# Substitutions in a minibinder directed at an IraD/Gp25-like domain

The starting design is a 71-residue minibinder that rests a strand and a helix against its target, an IraD/Gp25-like domain-containing protein. All structures and binding outcomes described here are computed rather than measured.

Target sequence: MNGVNNRTGKRLSGVAHLRQSVSDILTTPIGSRVLVRDYGSDLFSLVDNPRDDLTRLQIIAASATALARWETRLKVRRVLVSFPEGESGCVLDIEGINKETNLPVRTGDITIYGKQL

Starting binder sequence: NLLEKFKESYGSFYAGKKSENEFLLRIYDKKSDKYIYFEYNRKTGVAEIYLDASEFPELIEIIREEIEKLL

Predicted starting complex, target first:
């Protein structure tokens, strides 16, 4: 999570920026940004649902939709949804192609926390 | 009803099981003359997306609904 916030060079900075954008889009609830109200994802309405195939598909669709809207430099190829034991929410692993470089990009360990006290 | 809206915009459509745990949706896009694929494995929780969702944003929800019918 922390290691993608630095800018170090043009090519590495580009990949790090793309990974940060993917994580930021997915972890930002829609409506939480005052000046861009529709920015983010609807994942937070989904992650407290039962941990079944229906919920997985809804999370996958919401993830792909949010990324398609807000990160057009990425062609999403794979989405993995994991439900960790003993924790609410889910963990996402996104793989895709950087359209600017035509190179693969992977952003894992994207945590969507469930409802908090 | 989304399938009806889909047929106005796209060509052939197929949704089915590849195996007990693997699901495939295949769509012919007449505009690009290409096939669009979505695969889901319910055992691993992995979806593979063979489309540019930024170019076909409406398809993701149609794909989700059709795969859900097969579960």
């Amino acid at each position: 999570m922390n290691g993608v916030n630095n800018r170090t060079g043009k090519r590495l900075s580009g990949v790090a920026h793309l990974r940060q954008s993917v994580s930021d889009i997915l972890t930002t609830p829609i409506g939480s940004r005052v000046l861009v109200r529709d920015y983010g994802s609807d994942l937070f309405s989904l992650v407290d649902n039962p941990r079944d195939d229906l919920t997985r598909l809804q999370i996958i669709a919401a993830s792909a939709t949010a990324l398609a809207r807000w990160e057009t430099r990425l062609k999403v190829r794979r989405v993995l949804v994991s439900f960790p034991e003993g924790e609410s929410g889910c963990v996402l692993d996104i793989e895709g192609i950087n359209k600017e470089t035509n190179l693969p990009v992977r952003t894992g360990d994207i945590t969507i926390y469930g409802k908090q006290l | 009803n989304l399938l009806e809206k889909f047929k106005e915009s796209y060509g052939s459509f197929y949704a089915g099981k590849k195996s007990e745990n693997e699901f495939l949706l295949r769509i012919y896009d007449k505009k690009s003359d290409k096939y669009i694929y979505f695969e889901y494995n319910r055992k691993t929780g992995v979806a593979e997306i063979y489309l540019d969702a930024s170019e076909f944003p409406e398809l993701i929800e149609i794909i989700r609904e059709e795969i859900e019918k097969l579960l």

The binder's fourth strand pairs with a target strand, with backbone hydrogen bonds from Gly45, Ala47 and Ile49 to target Val81, Val79 and Arg77, respectively. Its second helix lays Ile60, Arg64, Ile67 and Glu68 along the target's helical surface between Leu54 and Ala64. Salt bridges join binder Arg42, Glu48 and Asp52 to target Asp53, Arg78 and Lys99, respectively. Each variant is compared with its parent, the best design up to that point.

## 1. Y40T/S54F

Carrying Y40T/S54F, the binder is predicted to bind less well than the parent. Binder Tyr40 originally hydrogen-bonds to target Asp53 and lies against Arg56, Leu57 and Ile60, while binder Ser54 meets target Ala68 and hydrogen-bonds to Lys99. The variant cannot be placed reliably, perhaps because threonine covers too little surface or phenylalanine crowds the loop.

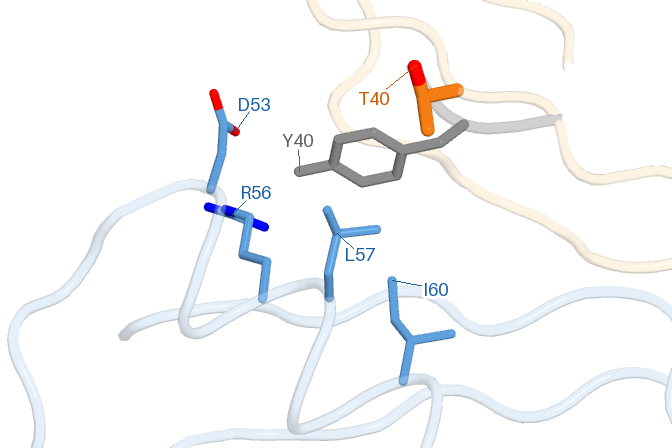
Y40T overlaid on the parent's pose, with the old side chain gray, the new one orange, and target Asp53, Arg56, Leu57 and Ile60 blue. The close-ups each come from a single predicted structure, whose polar contacts are dashed; the description keeps to bonds found in a majority of the models.

## 2. G45D/Y50E

In terms of predicted binding, G45D/Y50E is a step backward. In the parent's fourth strand, Gly45 pairs with target Val81 and Tyr50 only grazes target Arg77. No dependable binding mode emerges, and either new carboxylate could be disturbing the strand.

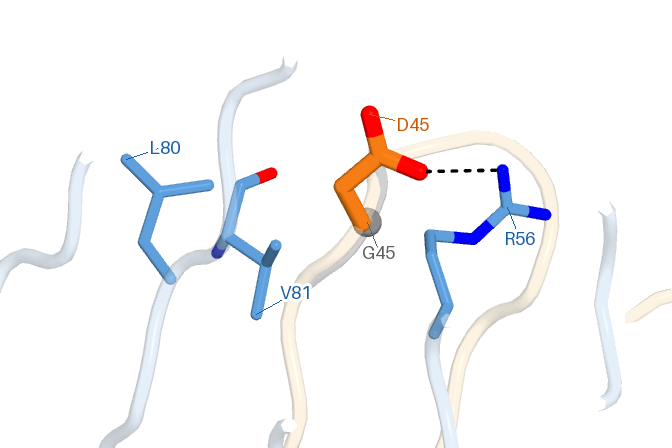
G45D beside target Arg56, Leu80 and Val81.

## 3. R42L

R42L sharply lowers predicted affinity. From a binder loop, Arg42 lies against target Asp53 and forms a salt bridge with it, which leucine cannot do. This change alone leaves the binder's placement uncertain, suggesting that the charge pair is an anchor.

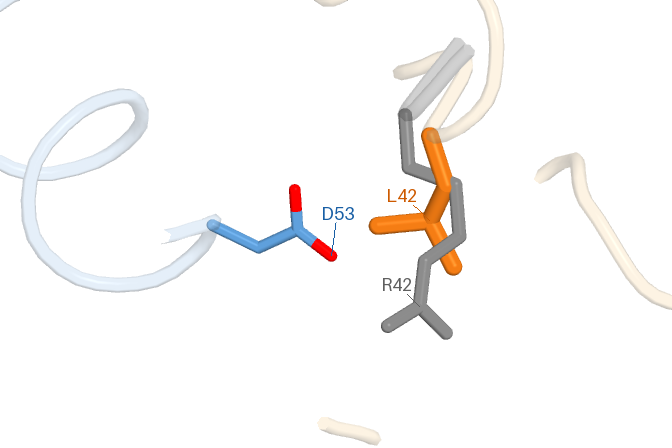
R42L beside target Asp53.

## 4. Y40V/R42H

Y40V/R42H is expected to give a much worse binder. Both parent residues engage target Asp53, whereas valine has no hydroxyl and histidine is short and mostly uncharged. The resulting complex is poorly defined, and either loss could be responsible.

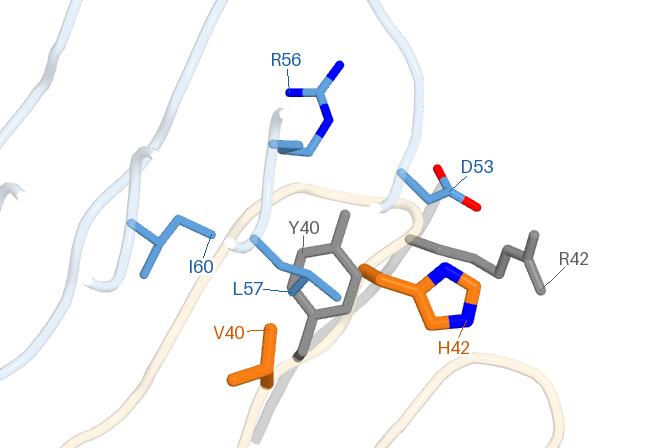
Y40V/R42H with target Asp53, Arg56, Leu57 and Ile60.

## 5. L51M/L71K

With L51M/L71K, modelled binding is severely impaired. In the parent, Leu51 brushes target Lys75 and Val76, and the terminal Leu71 rests on target Asp53. Although lysine might seem suited to that aspartate, the variant finds no convincing orientation. One or both leucines may supply necessary nonpolar packing.

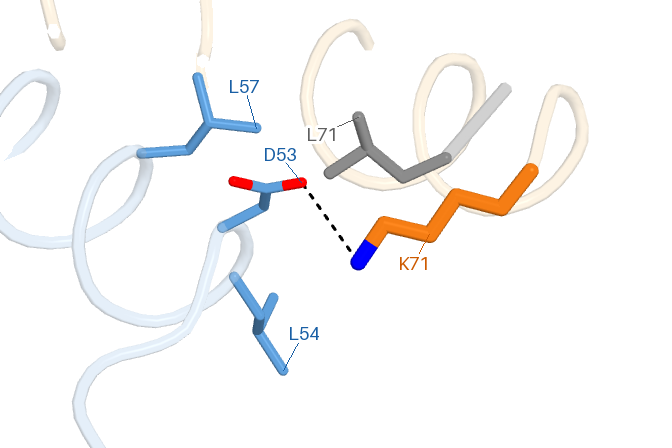
L71K near target Asp53, Leu54 and Leu57.

## 6. R42H/I49E

For computed binding, R42H/I49E is a large step backward. The variant, which has no trustworthy placement, gives up the arginine that pairs with target Asp53 and adds charge where the binder backbone meets target Arg77. Glutamate can make the same backbone bond, but generally favors strands less than isoleucine does.

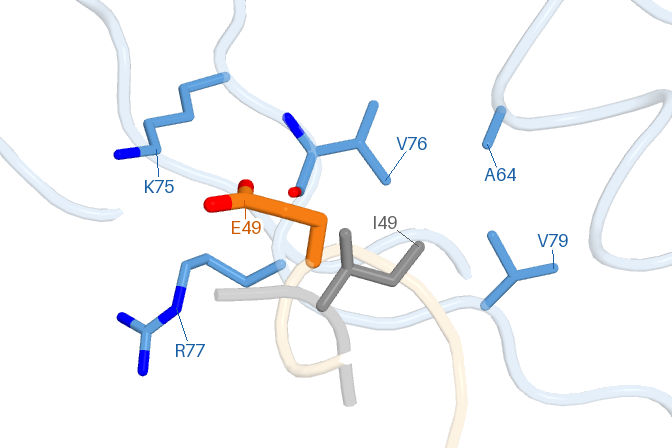
I49E among target Ala64, Lys75, Val76, Arg77 and Val79.

## 7. A47E/E48K

The effect of A47E/E48K is a steep fall in predicted affinity. In the parent, Ala47 fits against target Ile60 and Glu48 pairs with target Arg78. The variant does not dock convincingly, plausibly because it presents a charge to a nonpolar surface and turns an attraction into a repulsion.

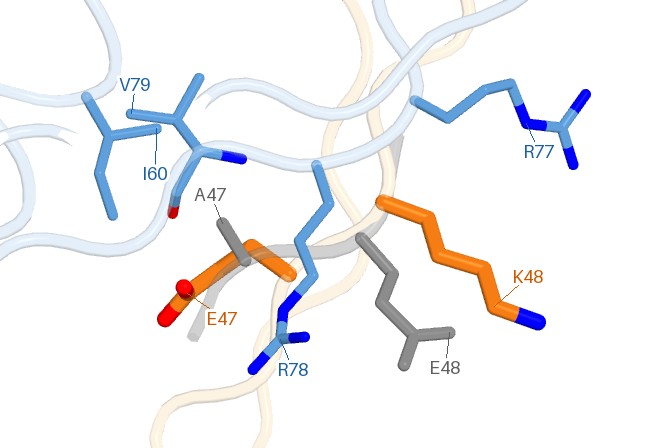
A47E/E48K with target Ile60, Arg77, Arg78 and Val79.

## 8. R42E/E68I

R42E/E68I is predicted to make a far weaker binder. Glutamate replaces the arginine facing target Asp53, and isoleucine replaces the glutamate lying against target Leu54. No reliable complex results. Repulsion from Asp53 would fit the earlier losses at binder position 42, although the effect of E68I is not isolated.

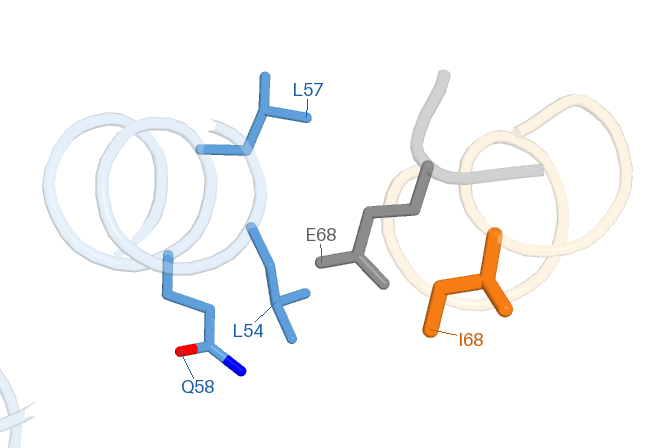
E68I overlaid on the parent's pose, near target Leu54, Leu57 and Gln58.

## 9. E48D/A53P

Carrying E48D/A53P, the binder is greatly improved in predicted binding. The shorter Asp48 keeps the salt bridge to target Arg78 but gives up packing against it. Binder Pro53 retains alanine's light contact with target Ala64 and Ala68 and also skims Val76, while binder Ile49 now packs against target Arg77. Proline may stiffen the loop and aspartate may let the strands settle together, but their contributions cannot be separated. This variant becomes the parent.

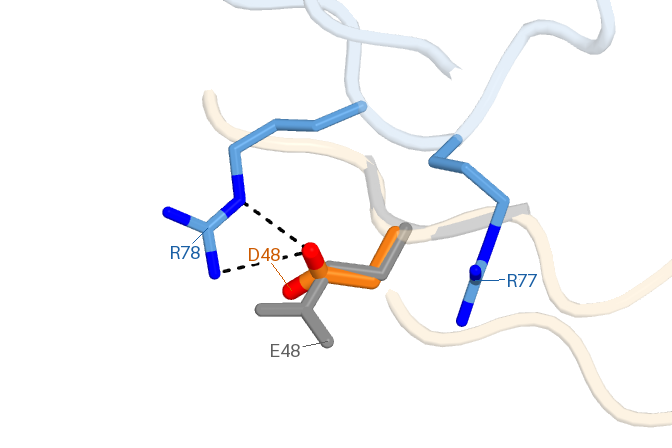
E48D beside target Arg77 and Arg78.

## 10. Y40F/V46S

In terms of modelled binding, Y40F/V46S improves on the parent. Binder Phe40 loses the hydrogen bond to target Asp53 but still covers Arg56, Leu57 and Ile60, suggesting that the ring matters more than the hydroxyl. Binder Ser46 keeps valine's packing against target Leu80, though not against Arg78. Elsewhere, binder Pro57 gains contact with target Ala68 and Arg69 as binder Ser54 leaves Ala68. Both substitutions are carried forward.

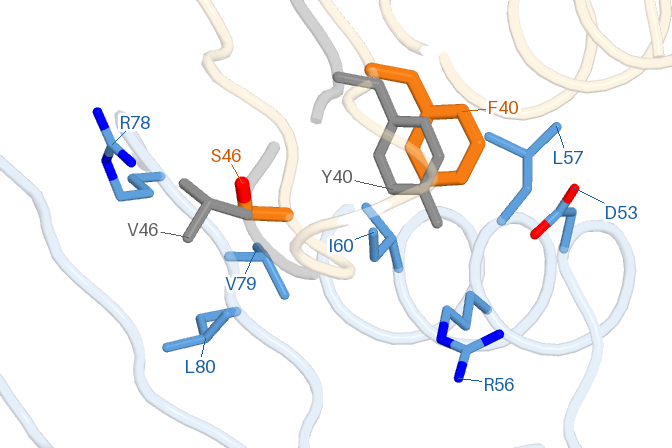
Y40F/V46S with target Asp53, Arg56, Leu57, Ile60, Arg78, Val79 and Leu80.

## 11. I60E

I60E strongly reduces computed affinity. Binder Ile60 covers target Ala61 and Ala64, whose methyl groups probably offer a charge little compensation, and glutamate makes no lasting contact. The binder shifts, bringing its Leu2, Phe6 and Tyr10 onto target Leu54, Gln58 and Ala61, while its Asp52 and Ser54 lose their bonds to target Lys99.

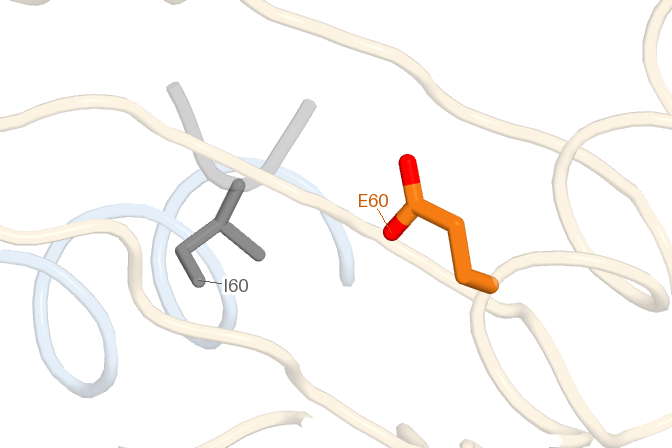
I60E, with the parent binder overlaid on the new pose.

## 12. I49T

I49T is expected to yield a much poorer binder. The parent's Ile49 both packs against target Arg77 and bonds to its backbone, whereas the threonine variant cannot be positioned with confidence. Threonine is also branched and suits strands, so the likelier loss is nonpolar bulk.

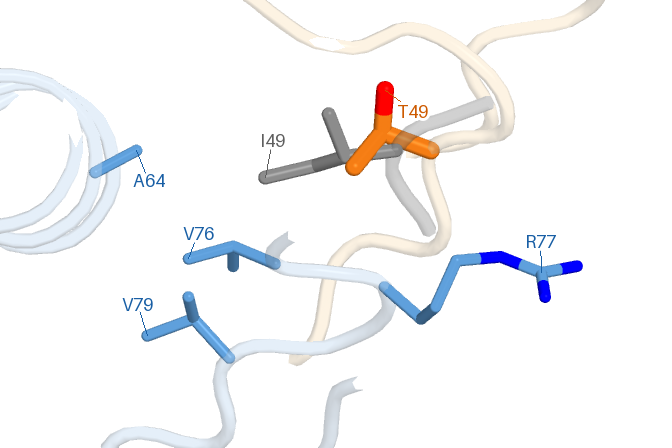
I49T among target Ala64, Val76, Arg77 and Val79.

## 13. L51Q/D52N

With L51Q/D52N, predicted binding is impaired. Binder Gln51 still grazes target Lys75 but no longer Val76, and binder Asn52 stays against Lys75 without the salt bridge to target Lys99. The lost charge, the more polar residue 51, or both could account for the decline.

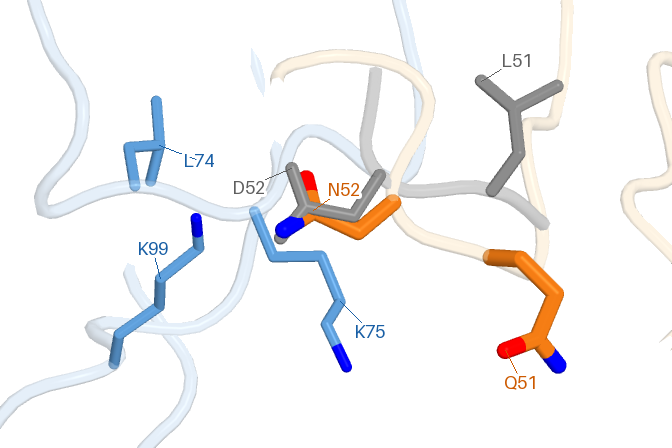
L51Q/D52N near target Leu74, Lys75 and Lys99.

## 14. L51V

For modelled binding, L51V is a major setback. The residue's faint contacts merely move from target Lys75 and Val76 to Val76 and Arg77, which explains little. However, binder Ile49 stops packing against target Arg77, and binder Pro57 leaves target Ala68 and Arg69 as binder Ser54 returns to Ala68. Leucine may therefore hold its neighbors in position.

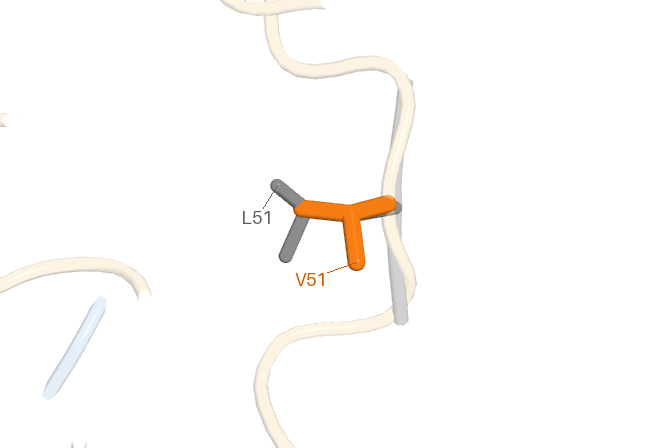
L51V, with no target residue near enough to be drawn.

## 15. K34E

K34E raises predicted affinity. Neither lysine nor glutamate at this third-strand position touches the target consistently, and the only new contact is a hydrogen bond from binder Ser46 to target Arg78. Added negative charge may complement the target's basic strand at a distance, but the contacts do not establish this. K34E is retained in the parent.

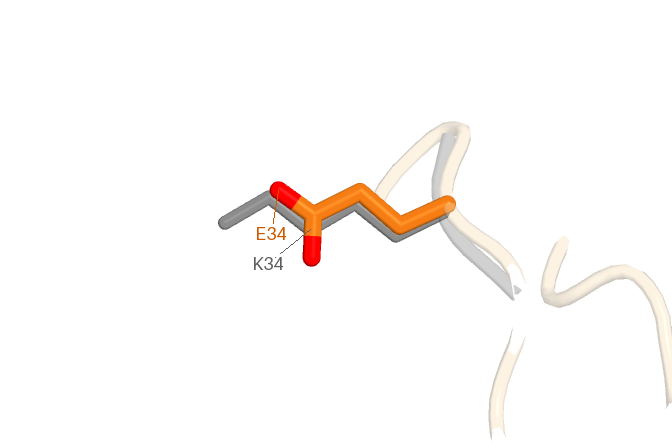
K34E, with no target residue close enough to appear.

## 16. K5E/R64V

K5E/R64V is computed to be a far worse binder. Binder residue 5 has no stable target contact in either form. Binder Arg64 stretches across target Leu57, Gln58 and Ala61, whereas valine reaches only Leu57. Binder Pro57 also loses its packing, and binder Ile60 leaves target Ala64. The shortened side chain is the more evident explanation, although K5E may contribute.

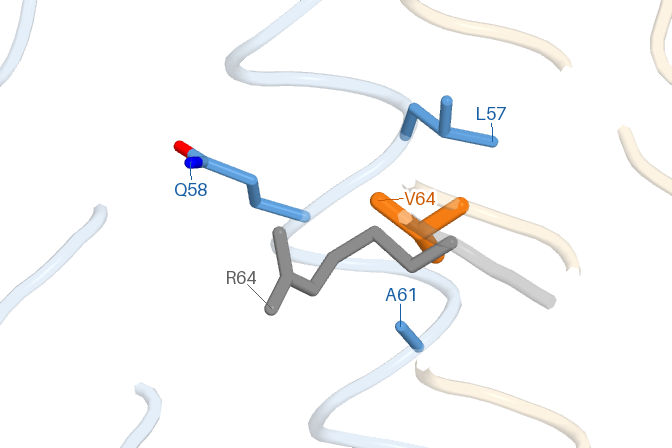
R64V against target Leu57, Gln58 and Ala61.

## 17. I60E in the parent containing Glu34

Carrying I60E, this parent is greatly impaired in predicted binding. Glutamate lies against target Ala61 and Thr65 instead of Ala61 and Ala64. Binder Phe38 gains contact with target Ile60, but binder Glu61 loses its hydrogen bond to target Thr65, and binder Asp52 and Pro57 part from target Lys75 and Arg69, respectively. Both I60E variants suggest that this site prefers a nonpolar side chain.

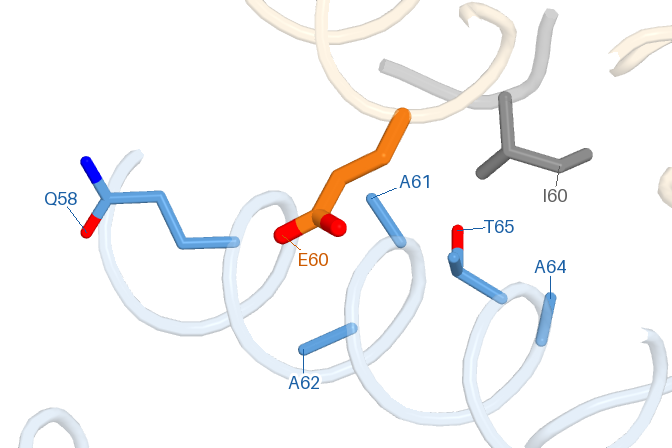
I60E with target Gln58, Ala61, Ala62, Ala64 and Thr65.

## The resulting design and what the target favors

The best design is variant 15, which carries K34E/Y40F/V46S/E48D/A53P and is predicted to bind far better than the starting design, through a confidently modelled interface.

Final binder sequence: NLLEKFKESYGSFYAGKKSENEFLLRIYDKKSDEYIYFEFNRKTGSADIYLDPSEFPELIEIIREEIEKLL

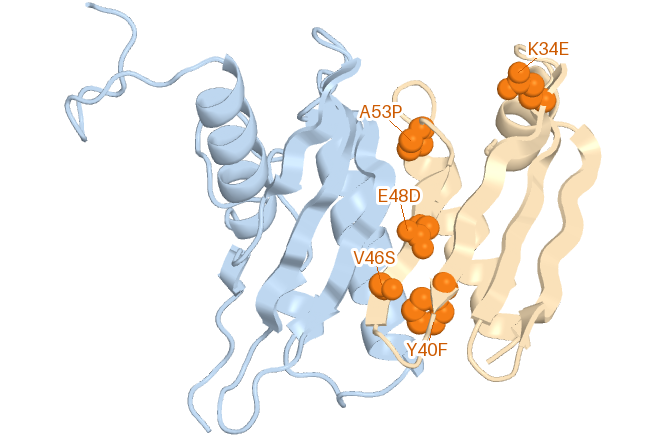
The final complex, with the target pale blue, the binder pale orange and the substituted side chains as orange spheres.

The predictions favor a binder strand paired with target Arg77 to Val81, keeping small residues at binder positions 45 and 47 and isoleucine at 49. Against the target's helical surface, they favor an aromatic ring at binder position 40, a nonpolar side chain at 60 and a long one at 64, with Pro57 extending the contact. Complementary charges surround this core: binder Arg42 for target Asp53, and aspartates at 48 and 52 for target Arg78 and Lys99. Leu51 and Glu34 appear to help the binder indirectly, while Phe40, Ser46, Asp48 and Pro53 are supported only as members of paired substitutions.

The changes most clearly disfavored in the binder are removing the arginine at 42, placing an acid at 60, and shrinking the nonpolar side chains at 49 or 51. Paired substitutions also caution, less directly, against acids at 45 and 47, a positive charge at 48 and loss of the ring at 40.